# A nanobody against hemerythrin, side chain by side chain

The starting design is a nanobody (VHH) that sits across a strand, a loop and a helix of a hemerythrin from Alphaproteobacteria. All structures here are models, so read every effect on binding as a prediction, not a measurement.

Target: MNEQAIAPGERVVDVRIIDPGVRHTIIQQLFSHLRDGQTLQLVVDHNPRRLKLLLEAGSGGRFSWDDLESGPDVWRVRIGRGGRA

Starting binder: QVQLVESGGGLVQAGGSLRLSCAASGYTSSINQAGWYRQAPGKERELVAGIVYIIDTTYYADSVKGRFTISRDNAKNTVYLQMNSLKPEDTAVYYCAAARNEGPGKIYWGQGTQVTVSS

Here is the predicted structure of the unmutated complex.
Amino acid sequence: MNEQAIAPGERVVDVRIIDPGVRHTIIQQLFSHLRDGQTLQLVVDHNPRRLKLLLEAGSGGRFSWDDLESGPDVWRVRIGRGGRA
Amino acid sequence: QVQLVESGGGLVQAGGSLRLSCAASGYTSSINQAGWYRQAPGKERELVAGIVYIIDTTYYADSVKGRFTISRDNAKNTVYLQMNSLKPEDTAVYYCAAARNEGPGKIYWGQGTQVTVSS
Repeated sequence: MNEQAIAPGERVVDVRIIDPGVRHTIIQQLFSHLRDGQTLQLVVDHNPRRLKLLLEAGSGGRFSWDDLESGPDVWRVRIGRGGRA
Repeated sequence: QVQLVESGGGLVQAGGSLRLSCAASGYTSSINQAGWYRQAPGKERELVAGIVYIIDTTYYADSVKGRFTISRDNAKNTVYLQMNSLKPEDTAVYYCAAARNEGPGKIYWGQGTQVTVSS
């Protein structure tokens, strides 16, 4: 089964079923739980540019962002800690 | 595949309580999120409550906060919604939703259970 776009140990979180009022809080909590070298995928229903800026600003440059799917109905992004900064 | 089956709906008097259950079957070990939504006739489906498993965090719509509690029993692959102090405006079909920890971002939905709150 090689059809999953998930790295070993990586989690996928679907933000579309999270209450809009707490999405950024939950995403920041998820990001803070990542260890160096770990990644997390987020699935969202709108362009996550604002989220990218928020996480980048709070990361001190130890932040990675890889666009896996870019709309128009679904955006999927891989975020990580560590790596190239 | 994941299949979700809701149960526990019914007719209840205002001020009463109901407990909804959402039993999951299939590839349930990868479920990472669950939630409850509701839809009243002529209205948009709305969030009621949800839980993100990784961080064990729950959240609620303002209209149900303090009255409803979402919980889970991982051994039974079941998510619950405890509904207390029910009001007529809580009348709706209640749907369970879940997402798996896998790439395509598919949301699984149950077929719904009717809750009717009479005054």

Numbering runs sequentially along each chain rather than by an antibody scheme. The binder's CDR1 and CDR3 lie along the target's R11–D14 strand, CDR2 covers the helix around I26–H33, and framework residues Y37 and L47 meet the I17–D19 loop. Substitutions are always in the binder, and the residues they touch are the target's. Each mutant is built on and compared with the reference, the best design so far.

## CDR1 and the flanking loops

S29D changes a CDR1 serine with no steady target contact. It would seem to leave predicted affinity about where it was. The aspartate finds no partner either, and although binder N101 gains a backbone hydrogen bond to target V12, the reference stays.

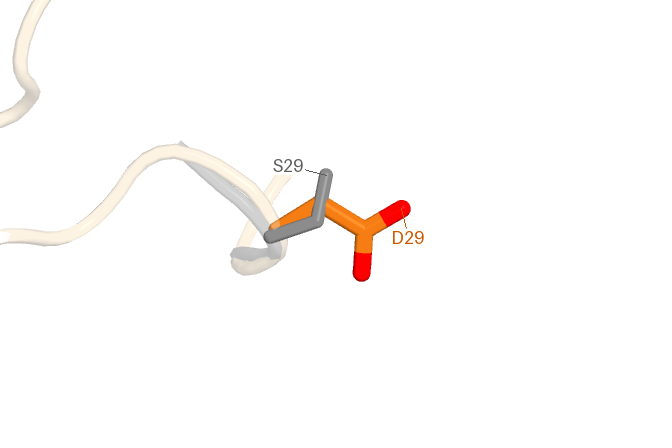
S29D has no target residue near enough to draw; close-ups show old side chains in gray, new ones in orange and target residues in blue. Here and below, any dashes link polar atoms that lie close in one sampled model; the description keeps to bonds found in a majority of the models.

N32L, Q33W and Y59I replace residues that hydrogen-bond to the target backbone at V12, D14 and I17, respectively. Predicted association is strongly disfavored, and the mutant has no reliable docking position. Losing three polar anchors is a plausible cause, but their shares can't be separated.

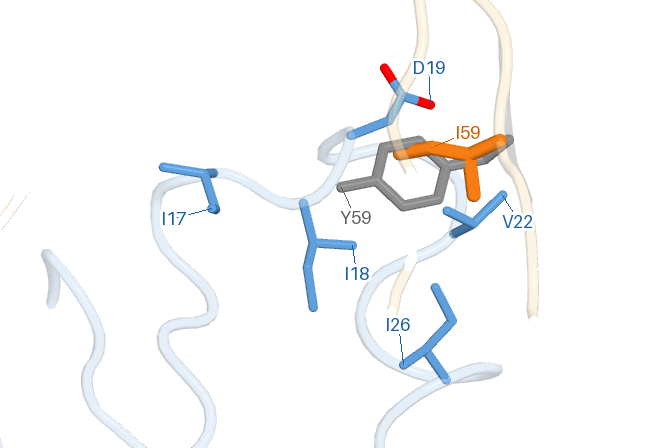
Y59I, overlaid on the earlier pose, with target I17, I18, D19, V22 and I26.

Next, S29D comes with T57R and G105M. Binder T57 rests on target I26 and hydrogen-bonds to Q29, while the G105 backbone bonds to R16. The combination yields a tighter predicted binder and becomes the reference.

R57 keeps both threonine contacts, M105 trades the R16 bond for packing against target V12 and D14, and D29 grazes R11. Since S29D alone changes little, the gain probably comes from one or both of the others.

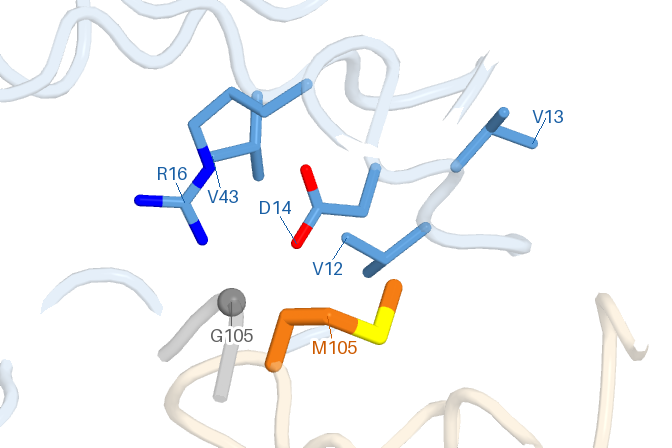
G105M with target V12, V13, D14, R16 and V43.

N32K, Q33D and I55G alter both CDR1 anchors to the target backbone, plus an isoleucine lying against target Q29, L30 and H33. Predicted affinity ends up far lower, with no dependable pose. Lysine could repel target R11, aspartate could repel D14, and glycine gives up the packing, but none is tested alone here.

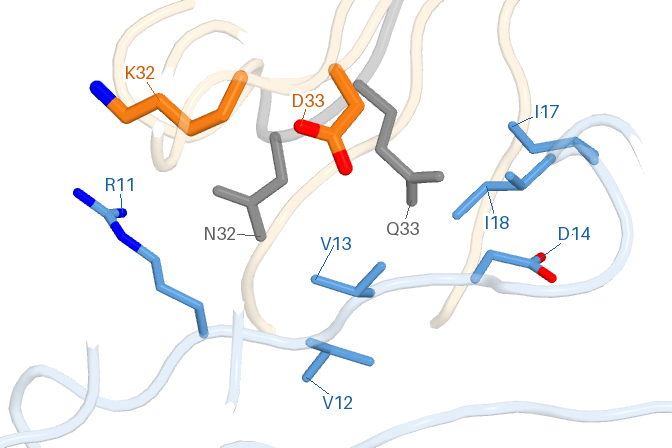
Q33D and N32K, overlaid on the earlier pose, with target R11–D14, I17 and I18.

## CDR2 and the I17–D19 loop

V52A trims a valine nestled against target I18 and I26. Association is heavily disfavored in the prediction, and the binder no longer settles convincingly. The two lost methyl groups probably fill a hydrophobic space between loop and helix.

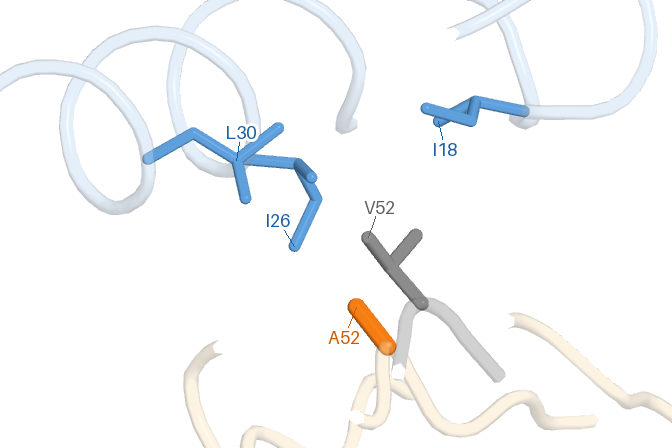
V52A with target I18, I26 and L30.

I55S changes just the isoleucine covering target Q29, L30 and H33. This yields a much looser predicted binder whose placement is uncertain. A small polar side chain presumably can't cover that helix surface, which fits the earlier mutant containing I55G too.

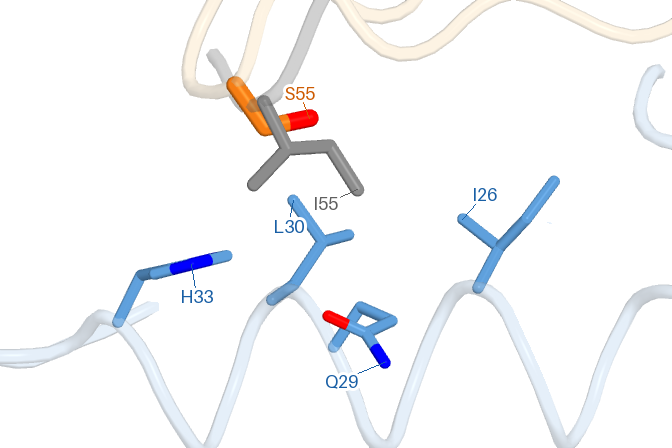
I55S with target I26, Q29, L30 and H33.

Y59H replaces a tyrosine that bonds to the target's I17 backbone and contacts I18, D19, V22 and I26. It would seem to raise predicted affinity, and the reference now carries it.

Histidine keeps all four packing partners and bonds to the D19 backbone instead. Binder L47 gains target I17 and I18, while Y37 loses its I17 bond and V52 its I26 contact. The smaller polar ring may let the loop seat more comfortably.

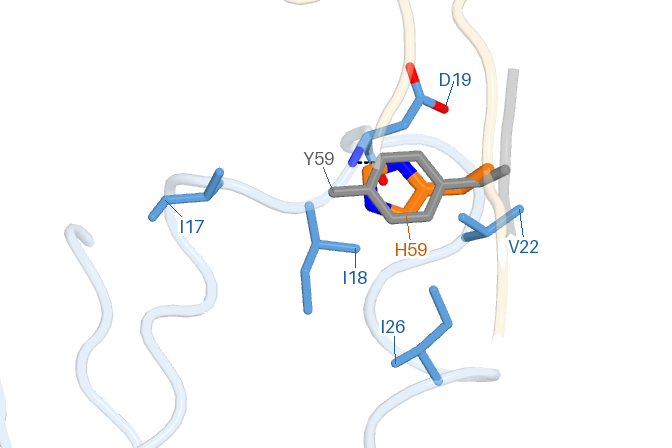
Y59H with target I17, I18, D19, V22 and I26.

I107F enlarges a CDR3 residue resting on target I17. Predicted association is on par with the reference, which stays. Phenylalanine also reaches D14, but binder L47 loses I17, so the small changes may cancel.

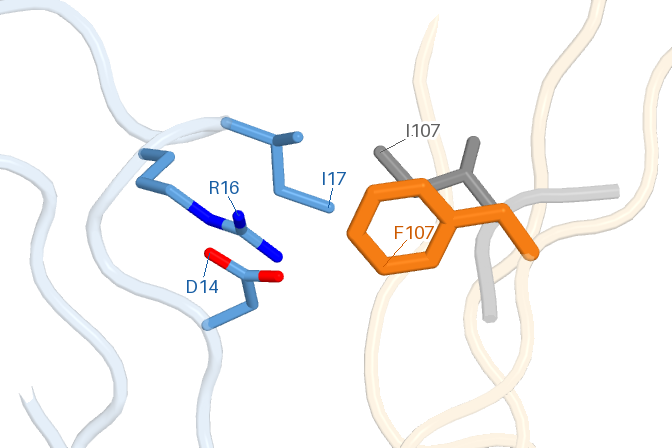
I107F with target D14, R16 and I17.

Q33K replaces the glutamine that lies on target V13 and D14 and bonds to the D14 backbone. The result is a far looser predicted binder without a trustworthy pose. A positive charge near D14 sounds attractive, but the amide's fit to the backbone probably matters more.

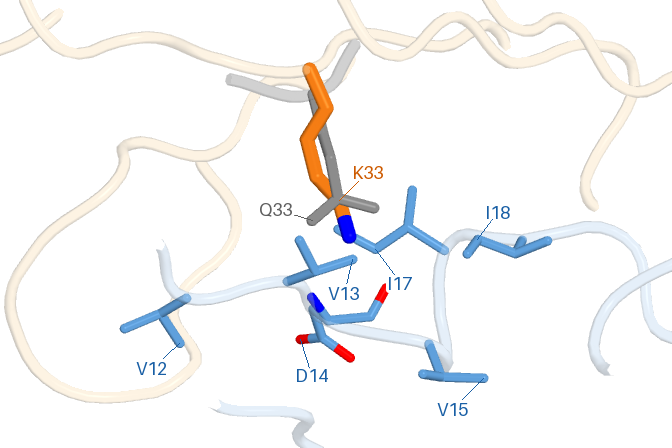
Q33K, overlaid on the earlier pose, with target V12–V15, I17 and I18.

R57S shortens the arginine that covers target I26 and hydrogen-bonds to Q29. Predicted affinity drops sharply. Serine only brushes those two, and binder M105 loses target V13. Serine likely lacks the bulk that both arginine and the original threonine put against I26.

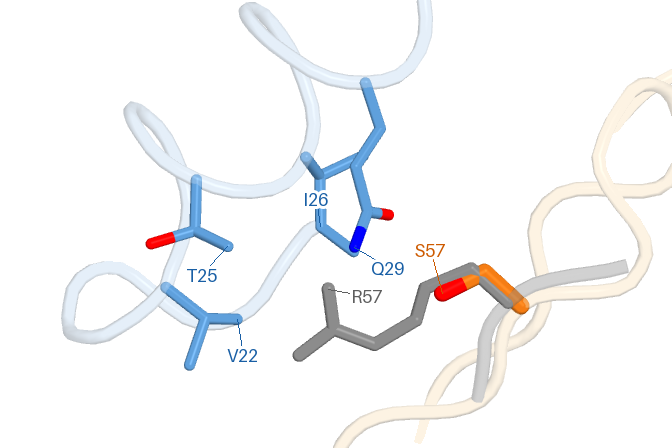
R57S with target V22, T25, I26 and Q29.

I54K swaps an isoleucine touching target R11 and L30. Modelled association is strongly disfavored. Lysine loses L30 and puts its positive charge beside that of R11, so repulsion and lost hydrophobic contact probably both contribute.

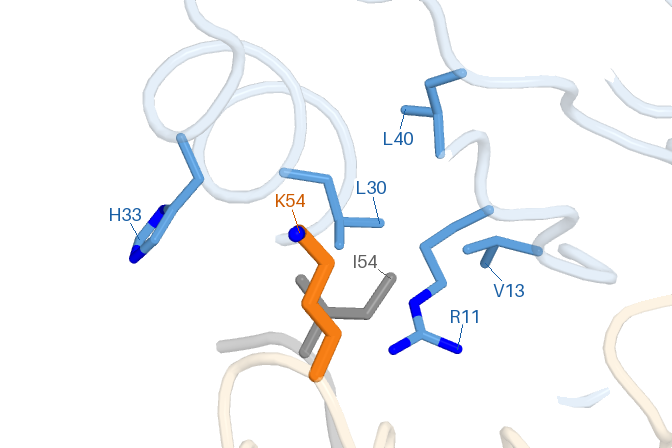
I54K with target R11, V13, L30, H33 and L40.

## CDR3 and the target's strands

R57T, N101Q and M105G come together. Binder R57 holds target I26 and Q29, N101 bonds to the E10 and V12 backbone, and M105 covers V12–D14 and V43. The set yields a looser predicted binder.

T57 keeps only I26, and G105 exchanges the packing for a backbone bond to R16. Q101 bonds to R11 and, through its own backbone, to V12, but loses E10. Any of the three could be responsible.

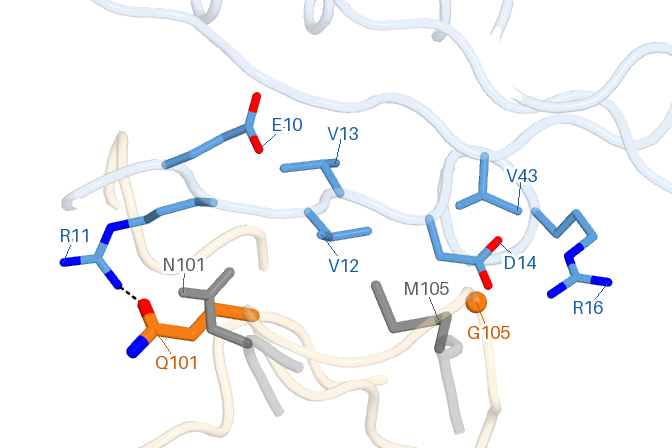
N101Q and M105G with target E10–D14, R16 and V43.

V52K, N101H and G103S alter the valine on target I18, the asparagine on the E10 and V12 backbone, and a glycine whose backbone bonds to R76. Predicted affinity falls a long way, and no credible pose emerges. Lysine in a hydrophobic spot is a suspect, though nothing isolates it.

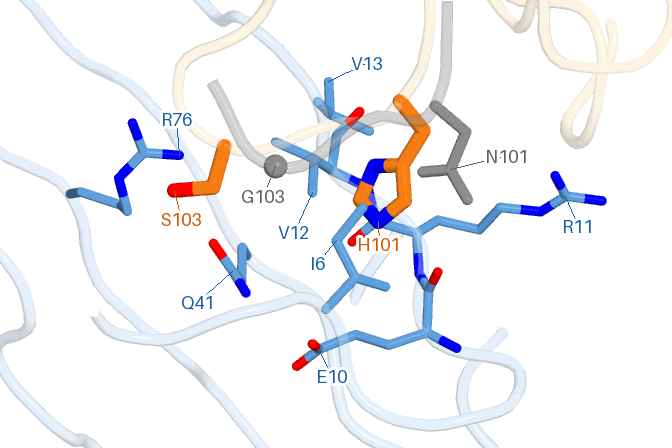
N101H and G103S, overlaid on the earlier pose, with target I6, E10–V13, Q41 and R76.

E102S replaces a glutamate that only skims target I6 and V12. Predicted association is about level with the reference, so it isn't kept. Serine skims those two plus R76, suggesting the position contributes little.

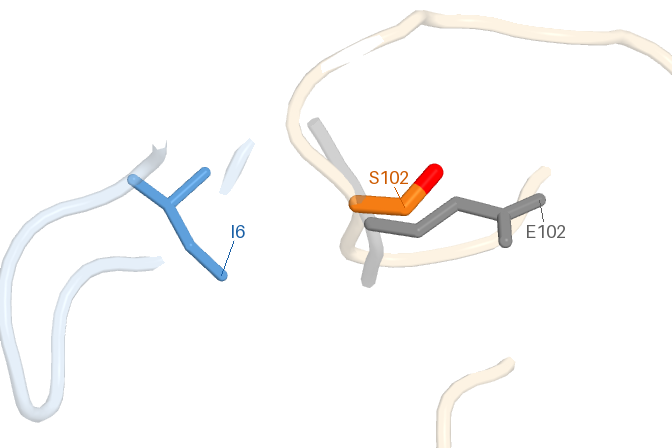
E102S with target I6.

N101Q, now alone, lengthens the asparagine that touches target R11 and bonds to the E10 and V12 backbone. It yields a looser predicted binder. Glutamine bonds to R11 and packs against R11 and V12, but both backbone bonds go, probably because the amide sits one carbon too far out. This substitution could account for the loss in the earlier triple containing it.

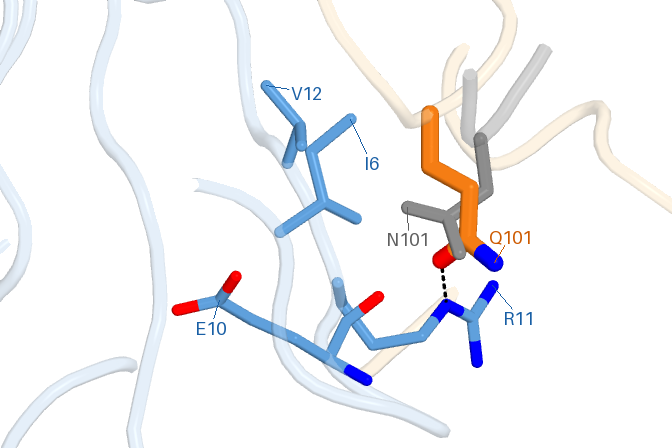
N101Q with target I6, E10, R11 and V12.

I54L reshapes the side chain against target R11 and L30. It would seem to leave predicted affinity much as it was, and I54 stays. Leucine keeps both contacts and adds H33. Given the lysine result, hydrophobic character appears to matter more than branching.

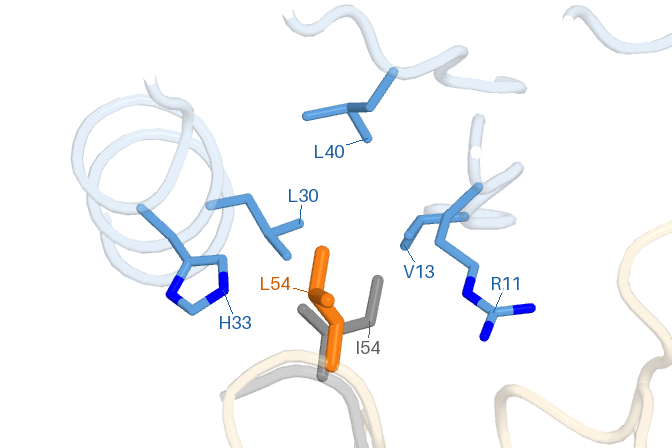
I54L with target R11, V13, L30, H33 and L40.

N101L puts a similarly sized nonpolar group in place of the amide bonded to target E10 and V12. Association is strongly disfavored in the model. Only a backbone-to-backbone bond with V12 remains at this position, and binder L47 and M105 each lose a contact. Leucine does worse than glutamine, plausibly because its side chain can't hydrogen-bond at all.

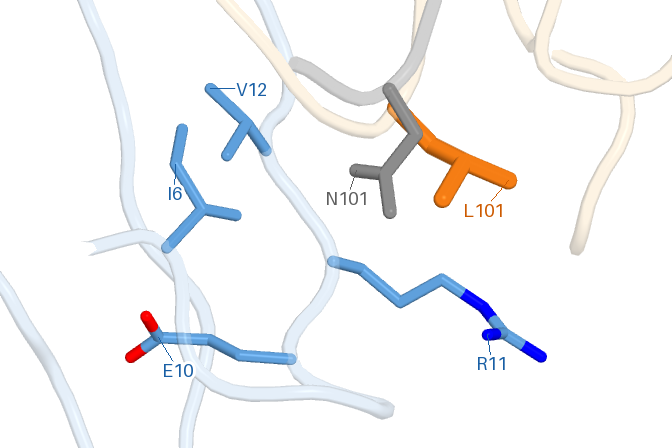
N101L with target I6, E10, R11 and V12.

G103T adds a side chain where the binder backbone bonds to target R76. It yields a tighter predicted binder and becomes the reference. That bond goes, as do the binder's L47 contact with I17 and M105 contact with V13, but threonine now packs against I6 and R76. Covering that surface likely outweighs the losses.

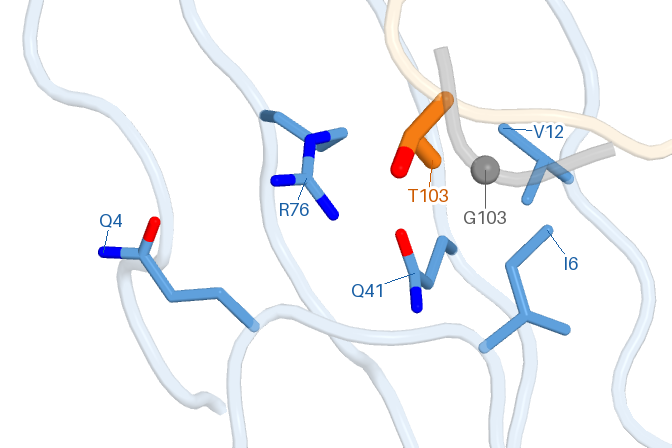
G103T with target Q4, I6, V12, Q41 and R76.

I107T shrinks the isoleucine on target I17. Predicted affinity is essentially unchanged, and I107 stays. Threonine makes only glancing contact with D14 and I17, so, as with phenylalanine, the site looks tolerant.

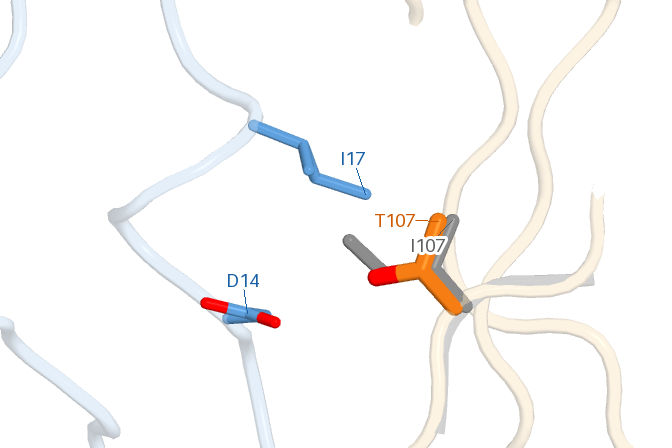
I107T with target D14 and I17.

## The whole interface

The best design carries S29D, T57R, Y59H, G103T and G105M. It is predicted to bind far better than the start, with a confidently modelled interface.

Final binder: QVQLVESGGGLVQAGGSLRLSCAASGYTDSINQAGWYRQAPGKERELVAGIVYIIDRTHYADSVKGRFTISRDNAKNTVYLQMNSLKPEDTAVYYCAAARNETPMKIYWGQGTQVTVSS

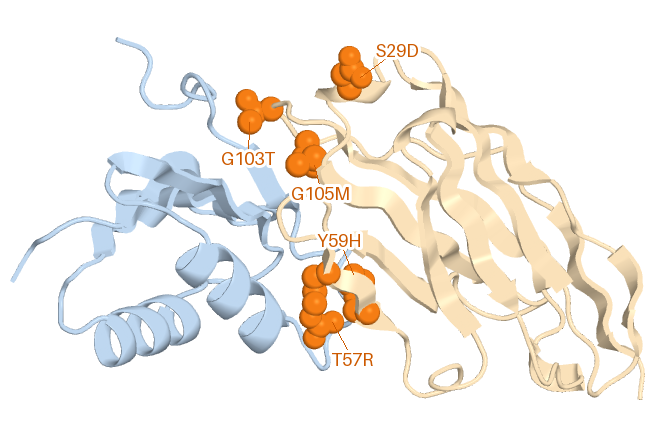
The final complex, target pale blue and binder pale orange, with side chains that differ from the start as orange spheres.

Along the target's E10–D14 stretch, the predictions favor amides that reach the backbone: glutamine at binder position 33 and asparagine at 101. N32 bonds there too, though it is never changed alone.

On the helix and adjoining loop, they favor hydrophobic bulk at binder positions 52, 54 and 55, a side chain at 57 big enough to cover target I26, and histidine over tyrosine at 59. Threonine beats glycine at 103, against target I6 and R76. M105 adds strand packing, but its own benefit isn't isolated. Binder positions 29, 102 and 107 tolerate the substitutions tried.

The models argue against trimming 52 to alanine, putting serine at 55 or 57, placing lysine at 33 or 54, and lengthening or removing the amide at 101.